The target is a PKD domain-containing protein.

Target sequence: MSPSYREATINSVDANPTAGGSTGGGRDESGKPYFYPNVSVSIGYWFDNEGVPSSNWDTFFTAKLFINGSLVDTKQVLAGGGPQTYSFFTHTFPDPGTYAVEVRGKNTKSLTVTIKNPPVEQKRATQ

Starting binder sequence: QVTVNIPIVIEDEDLDEPEKREPVAKLSDLTGSPVNITAIDPDGNKKDIDFVPSGPKPSEGSVLLAFQVGNVRVKLIPEDGLLVIYLKKVD

This is the structural model for those sequences.
């Protein structure tokens, strides 16, 4: 068996929490979404199958995840049988901030992921 | 938000050649919902996949997800408003 590997052409990217409901984040005053620190985030992407037919089961497309310009992960994804394939990376962001998230193959698609602490007051230790 | 659970239990007779299997979900139930896929091959190898298929509605015939469990490659393809599973054993 001889797999074939190609660099992916990325059509679109998205980001969602992998947990359901509102436990993974919120929305700011402008309605823009954000995630809490250490929430598992699904960074999804659609990539072009390049006309690989449904009868082919050995062609893989390579995509890489970059966060603030640093390589974080690489995946090789089986494809074929239609115009495009969906796949995803999983990532957790430990610190608050605004992150440039890119999925790179032959081209790059990007989005901004915002991480904010939850609005929960912690009890302070008293002395 | 309710997680859509899709169990995929693969048996030896499913692998004689790539073939269309029974639909496992309505595509409309998956958009924007957390999806959990649990796959097990005939040898007991397991894969557990959590994702949220968000963004533009997938085109008919696009592969919603493809992966491998053990020596079995799997494609999930929207067809006629349903999510359909295709399987292939590899060497």
């Amino acid at each position: 068996m001889s797999p074939s590997y190609r660099e992916a052409t990325i059509n679109s990217v998205d980001a969602n929490p992998t947990a359901g409901g509102s436990t993974g984040g919120g929305r700011d005053e402008s309605g823009k979404p954000y995630f809490y620190p250490n929430v598992s985030v699904s960074i999804g992407y659609w990539f072009d199958n390049e006309g690989v037919p449904s009868s082919n089961w050995d062609t893989f497309f390579t995509a890489k995840l970059f966060i603030n310009g640093s390589l974080v992960d690489t995946k090789q994804v089986l494809a074929g049988g239609g115009p495009q394939t969906y796949s995803f990376f999983t990532h957790t962001f430990p610190d608050p901030g605004t992150y440039a998230v890119e999925v790179r193959g032959k081209n790059t698609k990007s989005l901004t992921v915002t991480i904010k602490n939850p609005p929960v007051e912690q009890k302070r230790a008293t002395q | 938000q309710v997680t859509v659970n899709i169990p995929i239990v693969i048996e030896d007779e499913d692998l004689d050649e790539p073939e269309k299997r029974e639909p496992v979900a309505k595509l409309s139930d998956l958009t924007g919902s957390p999806v959990n896929i649990t796959a097990i091959d005939p040898d007991g190898n397991k894969k557990d996949i959590d994702f949220v298929p968000s963004g533009p509605k997938p085109s008919e015939g696009s592969v919603l997800l493809a992966f491998q469990v053990g020596n079995v490659r799997v494609k999930l393809i929207p067809e006629d408003g349903l999510l359909v599973i295709y399987l292939k054993k590899v060497d």

All complexes described here are modeled, and the binding outcomes are predictions drawn from them rather than measurements.

Step 1 introduces A66N/V74W, which by the model's reckoning gives a weaker binder than the starting design, the current lead. Binder Ala66 on strand 4 rests against target Leu78, while binder Val74 on strand 5 only grazes target Trp57 and Leu78. The variant cannot be placed reliably on the target. Crowding is plausible, but neither mutation can be singled out.

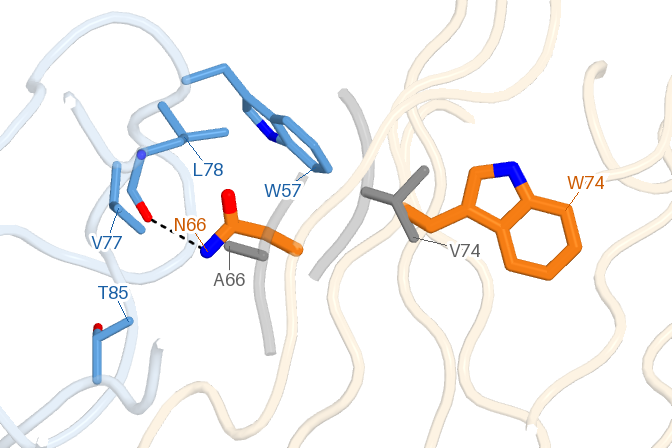
A66N/V74W, with old side chains in gray, new ones in orange, and target Trp57, Val77, Leu78 and Thr85 in blue. Each close-up shows one of several predicted models, with close polar atoms joined by dashes; only those that persist from model to model count as bonds in the text.

Next to the current lead, the K75D variant of step 2 is predicted to bind far worse. Binder Lys75 on strand 5 lies against target Trp57 and hydrogen-bonds to the target backbone at Asn56 and Gly80. Aspartate is shorter and cannot donate those bonds, which may explain why no dependable complex emerges.

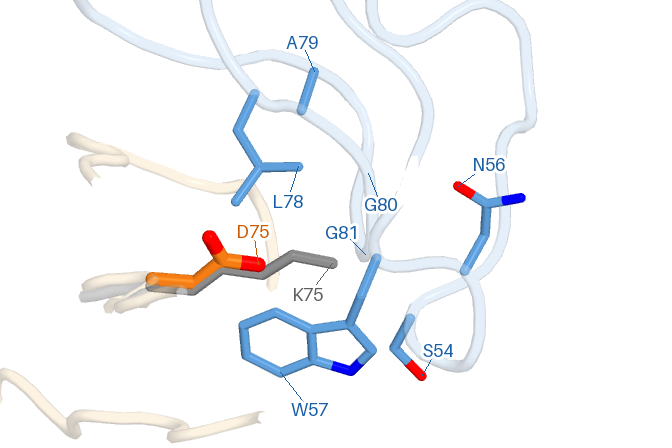
K75D overlaid on the earlier design's pose, near target Asn56, Trp57 and Gly80.

In step 3, A66E makes the design bind far worse in the model. The contact of binder Ala66 with target Leu78 gives way to an uncertain binding mode, suggesting that this nonpolar spot cannot accommodate a larger, charged side chain.

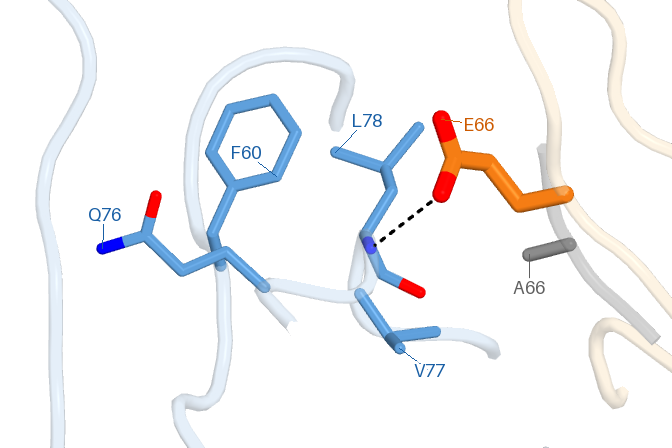
A66E beside target Phe60, Val77 and Leu78.

Predicted binding by the P18I/K75L variant of step 4 trails that of the current lead by a wide margin, and its placement is unresolved. Binder Pro18, in a loop, has no lasting target contact, so the likelier cause is leucine's inability to replace the hydrogen bonds of binder Lys75.

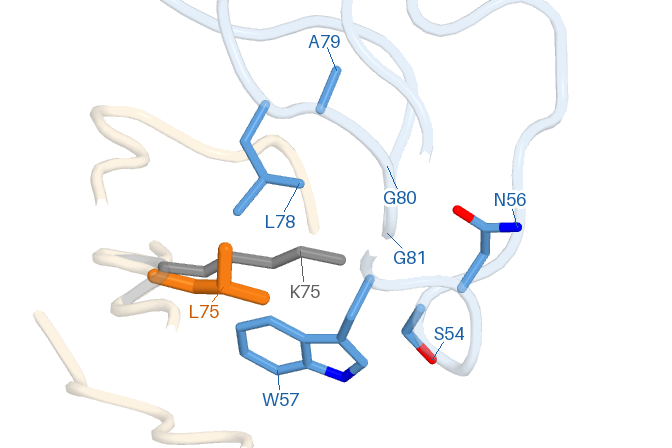
K75L overlaid on the earlier design's pose, near target Asn56, Trp57 and Gly80.

With P53M/V63S in step 5, computed binding comes out stronger than for the current lead. In a binder loop, Met53 packs against target Tyr86, which proline only brushed. On binder strand 4, Ser63 keeps valine's backbone pairing with target Gln84 and Tyr86 and its contact with target Thr85, and adds hydrogen bonds to the backbone of target Gly80 and Gly81. A small hydroxyl group seems suited to this glycine-rich loop, although either mutation could account for the gain. Binder Lys75 also gains a bond to the backbone of target Ala79. Both mutations are carried forward.

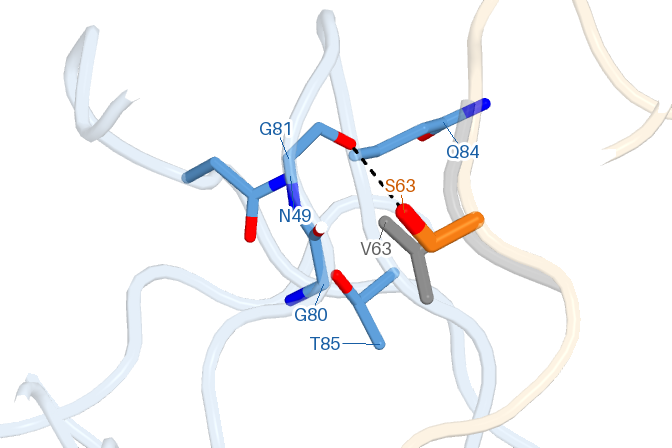
V63S with target Gly80, Gly81, Gln84 and Thr85.

In step 6, A66K is predicted to be strongly affinity-lowering. No reliable arrangement is found once lysine replaces the binder alanine facing target Leu78. Since both charges fare badly here, size or polarity probably matters more than the sign of the charge.

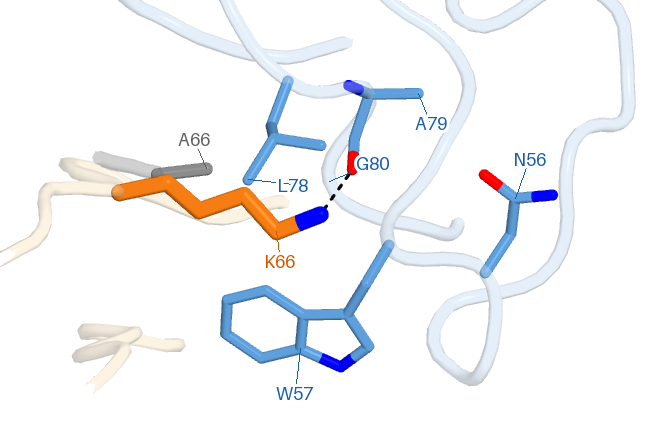
A66K near target Trp57, Leu78 and Gly80.

By the model's reckoning, the D50Y/S54H/R73Y variant of step 7 is a weaker binder than the current lead. On binder strand 5, Tyr73 retains arginine's packing against target Trp57, Phe60 and Leu78, but loses the salt bridge to target Asp58 and the bond to the Trp57 backbone. Binder loop residue 54 switches its hydrogen bond from target Asp14 to Asn16, and binder Tyr50 on strand 3 engages target Thr18 and Gly21. The lost polar contacts may outweigh the new ones.

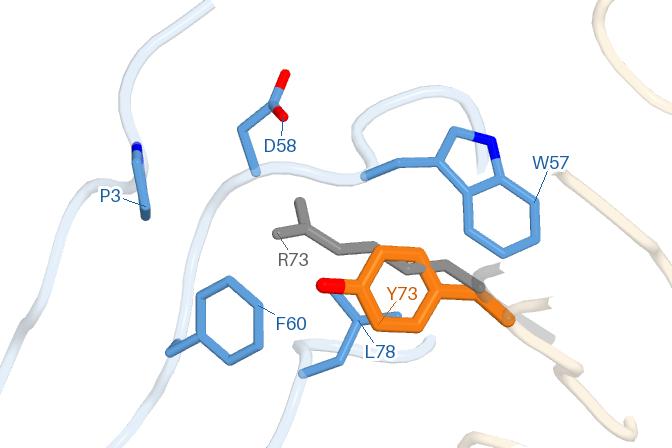
R73Y with target Trp57, Asp58, Phe60 and Leu78.

Step 8 brings S54H/P58M/L64I, expected to bind worse than the current lead. Binder His54 leans on target Asn16 and gives up serine's bond to target Asp14. Binder Met58 meets target Trp46 as the loop proline did, and binder residue 64 on strand 4 remains marginal. The missing bond is one possible cause, though it is not isolated.

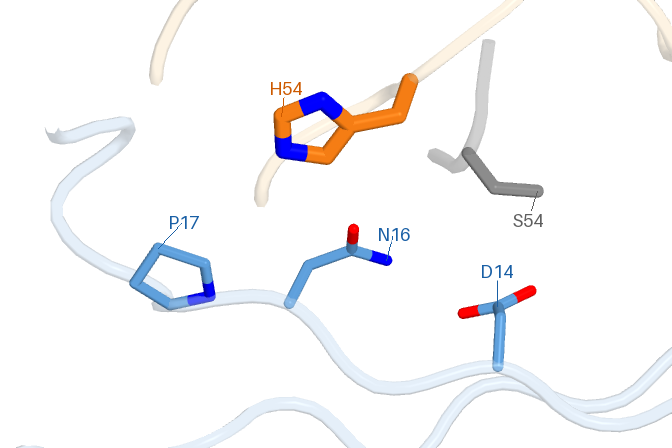
S54H beside target Asp14, Asn16 and Pro17.

In step 9, L65W makes predicted binding far worse. Binder Leu65 on strand 4 contacts both target Tyr86 and Phe88, whereas tryptophan keeps only the first. Binder Pro58, Ser62 and Ser63 also lose contacts, suggesting that the bulky ring disturbs the surrounding fit.

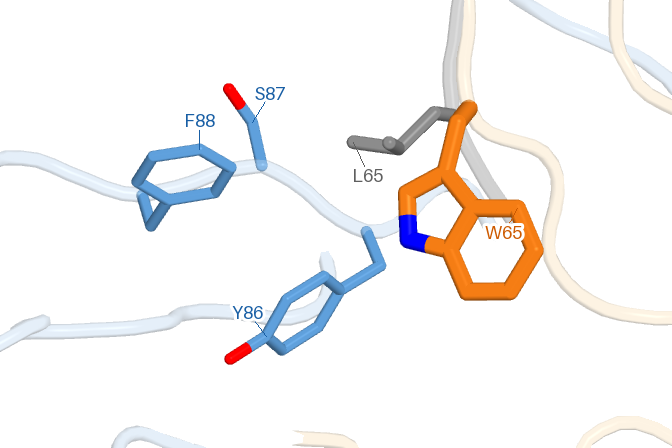
L65W with target Tyr86, Ser87 and Phe88.

Modeled binding by D50L/M53L/S54R, in step 10, trails that of the current lead. Binder Leu50 reaches target Thr18, but binder Leu53 lacks methionine's contact with target Tyr86, and binder Arg54 trades the bond to target Asp14 for packing against Asn16. Either loss could contribute.

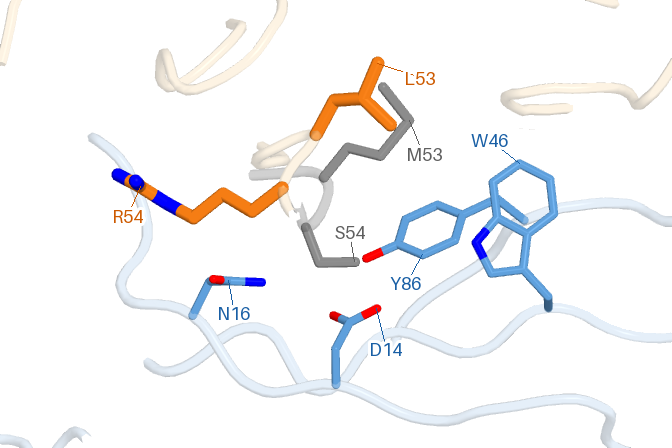
M53L/S54R with target Asp14, Asn16, Trp46 and Tyr86.

With I49E in step 11, predicted binding comes out stronger, and the variant becomes the current lead. On binder strand 3, glutamate lies against target Phe88 just as isoleucine did, so this contact does not explain the gain. Hydrogen bonds involving backbone atoms appear elsewhere, linking binder Val52, Ser62 and Leu64 to target Ser42, Gln84 and Tyr86, respectively, perhaps through a small shift in seating.

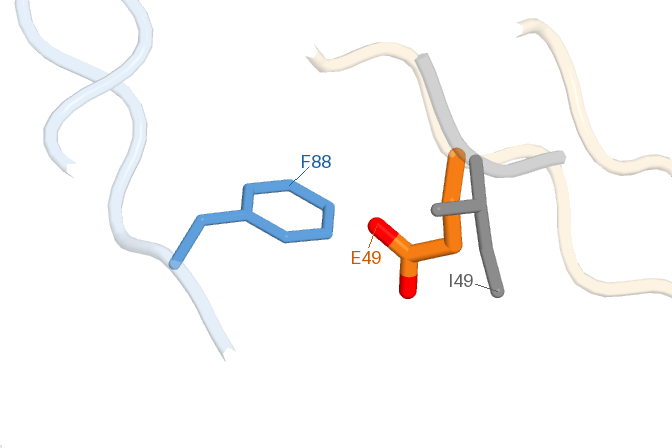
I49E beside target Phe88.

In step 12, V9E/D50S/L64I is computed to be affinity-enhancing, and all three mutations are kept. Binder residue 9 on strand 1 has no stable target contact before or after, and binder Ser50 only skims target Thr18, where aspartate packed. Binder Ile64 makes little contact, and its predecessor's backbone pairing with target Tyr86 passes to binder Leu65. These changes offer no clear reason for the improvement.

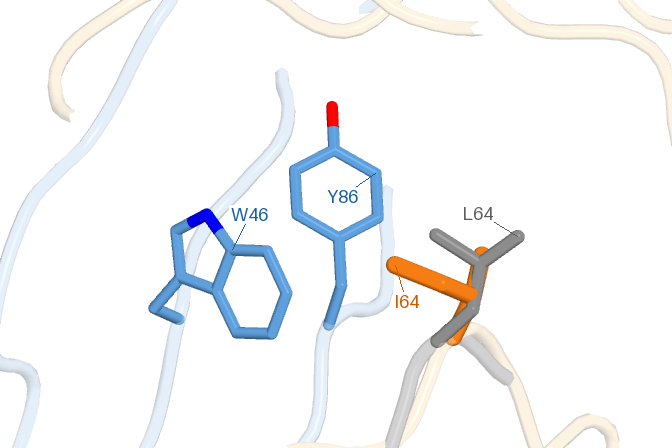
L64I with target Trp46 and Tyr86.

The model rates S62G, in step 13, a weaker binder than the current lead. Binder Ser62, in the loop before strand 4, sits against target Trp46 and Gln84 and bonds to the latter's backbone. Glycine leaves only glancing contacts, and binder Ser63 loses its bond to target Gly81, possibly because the loop loosens.

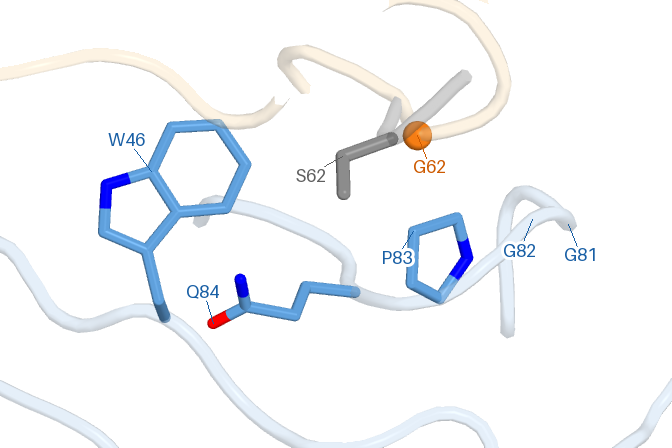
S62G near target Trp46, Gly81, Pro83 and Gln84.

Next to the current lead, the F51S variant of step 14 is expected to bind far worse. Binder Phe51 on strand 3 spans target Tyr86 and Phe88, while serine touches only Phe88. Binder Val52 loses its backbone bonds to target Ser42 and Tyr86, and binder Met53 leaves that tyrosine, implying that the phenyl ring anchors the adjoining loop.

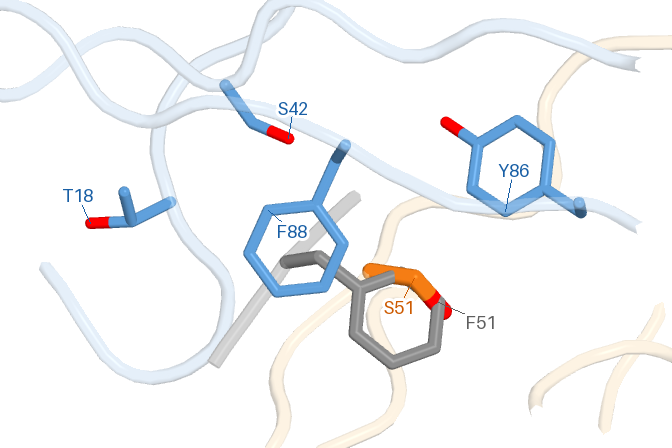
F51S with target Ser42, Tyr86 and Phe88.

In step 15, E60D/A66M/V74I makes modeled binding far worse. Binder Met66 keeps alanine's contact with target Leu78 and adds Gly80 and Thr85, binder loop residue Asp60 settles against target Pro83, and binder Ile74 stays peripheral. However, binder Pro34, Val52 and Ser54 lose contacts with target Ala19, Thr18 and Asp14. Bulk at position 66 may displace the binder, consistent with the earlier mutations there.

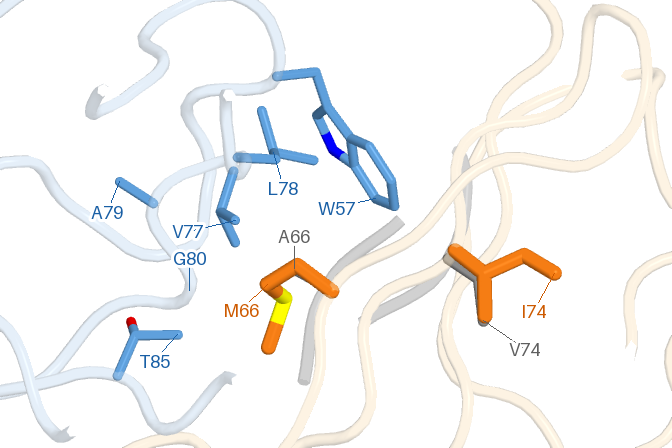
A66M/V74I with target Trp57, Leu78, Gly80 and Thr85.

Predicted binding by F51L/L65V, in step 16, falls far behind that of the current lead. Binder Leu51 still touches target Tyr86 and Phe88, but binder Val65 loses both the backbone pairing with the former and the packing against the latter. Binder Val52 also loses its bond to target Ser42. The two smaller side chains probably underfill this aromatic surface.

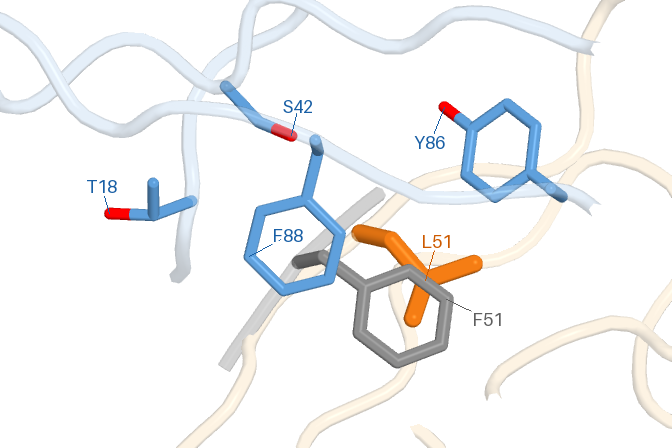
F51L with target Thr18, Ser42, Tyr86 and Phe88.

The best design is that of step 12, which carries V9E/I49E/D50S/P53M/V63S/L64I and is predicted to bind far better than the start, with a confidently modeled interface.

Final binder sequence: QVTVNIPIEIEDEDLDEPEKREPVAKLSDLTGSPVNITAIDPDGNKKDESFVMSGPKPSEGSSILAFQVGNVRVKLIPEDGLLVIYLKKVD

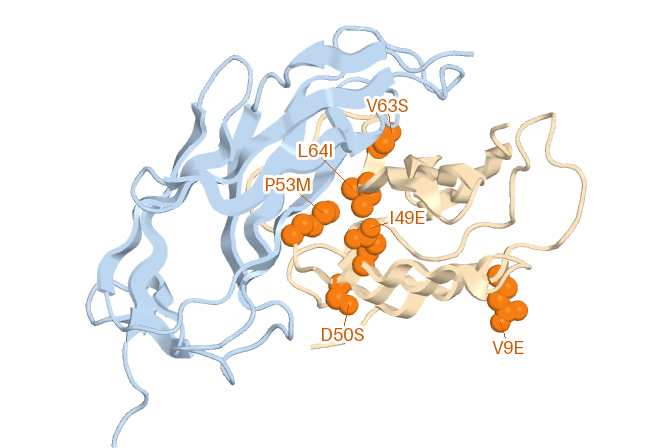
The final complex, with the target in pale blue, the binder in pale orange and side chains that differ from the start as orange spheres.

The predictions favor a binder that pairs its backbone, through residues 63 and 65, with the target strand bearing Gln84 and Tyr86. They also favor covering target Tyr86 and Phe88 with well-sized nonpolar side chains: aromatic Phe51, flexible Met53 and medium-sized Leu65, with glutamate preferred to isoleucine at nearby position 49. Small hydrogen-bonding serines suit binder positions 54, 62 and 63, although only 62 is tested alone. Around target Trp57, long basic side chains are favored, with binder Arg73 reaching target Asp58 and binder Lys75 bonding to the target's loop backbones.

The changes most clearly disfavored in the binder are enlarging Ala66, replacing Lys75 with an acidic or nonpolar residue, removing the ring of Phe51, putting tryptophan at 65 and reducing Ser62 to glycine. Added packing is no assurance of stronger predicted binding when existing hydrogen bonds are lost.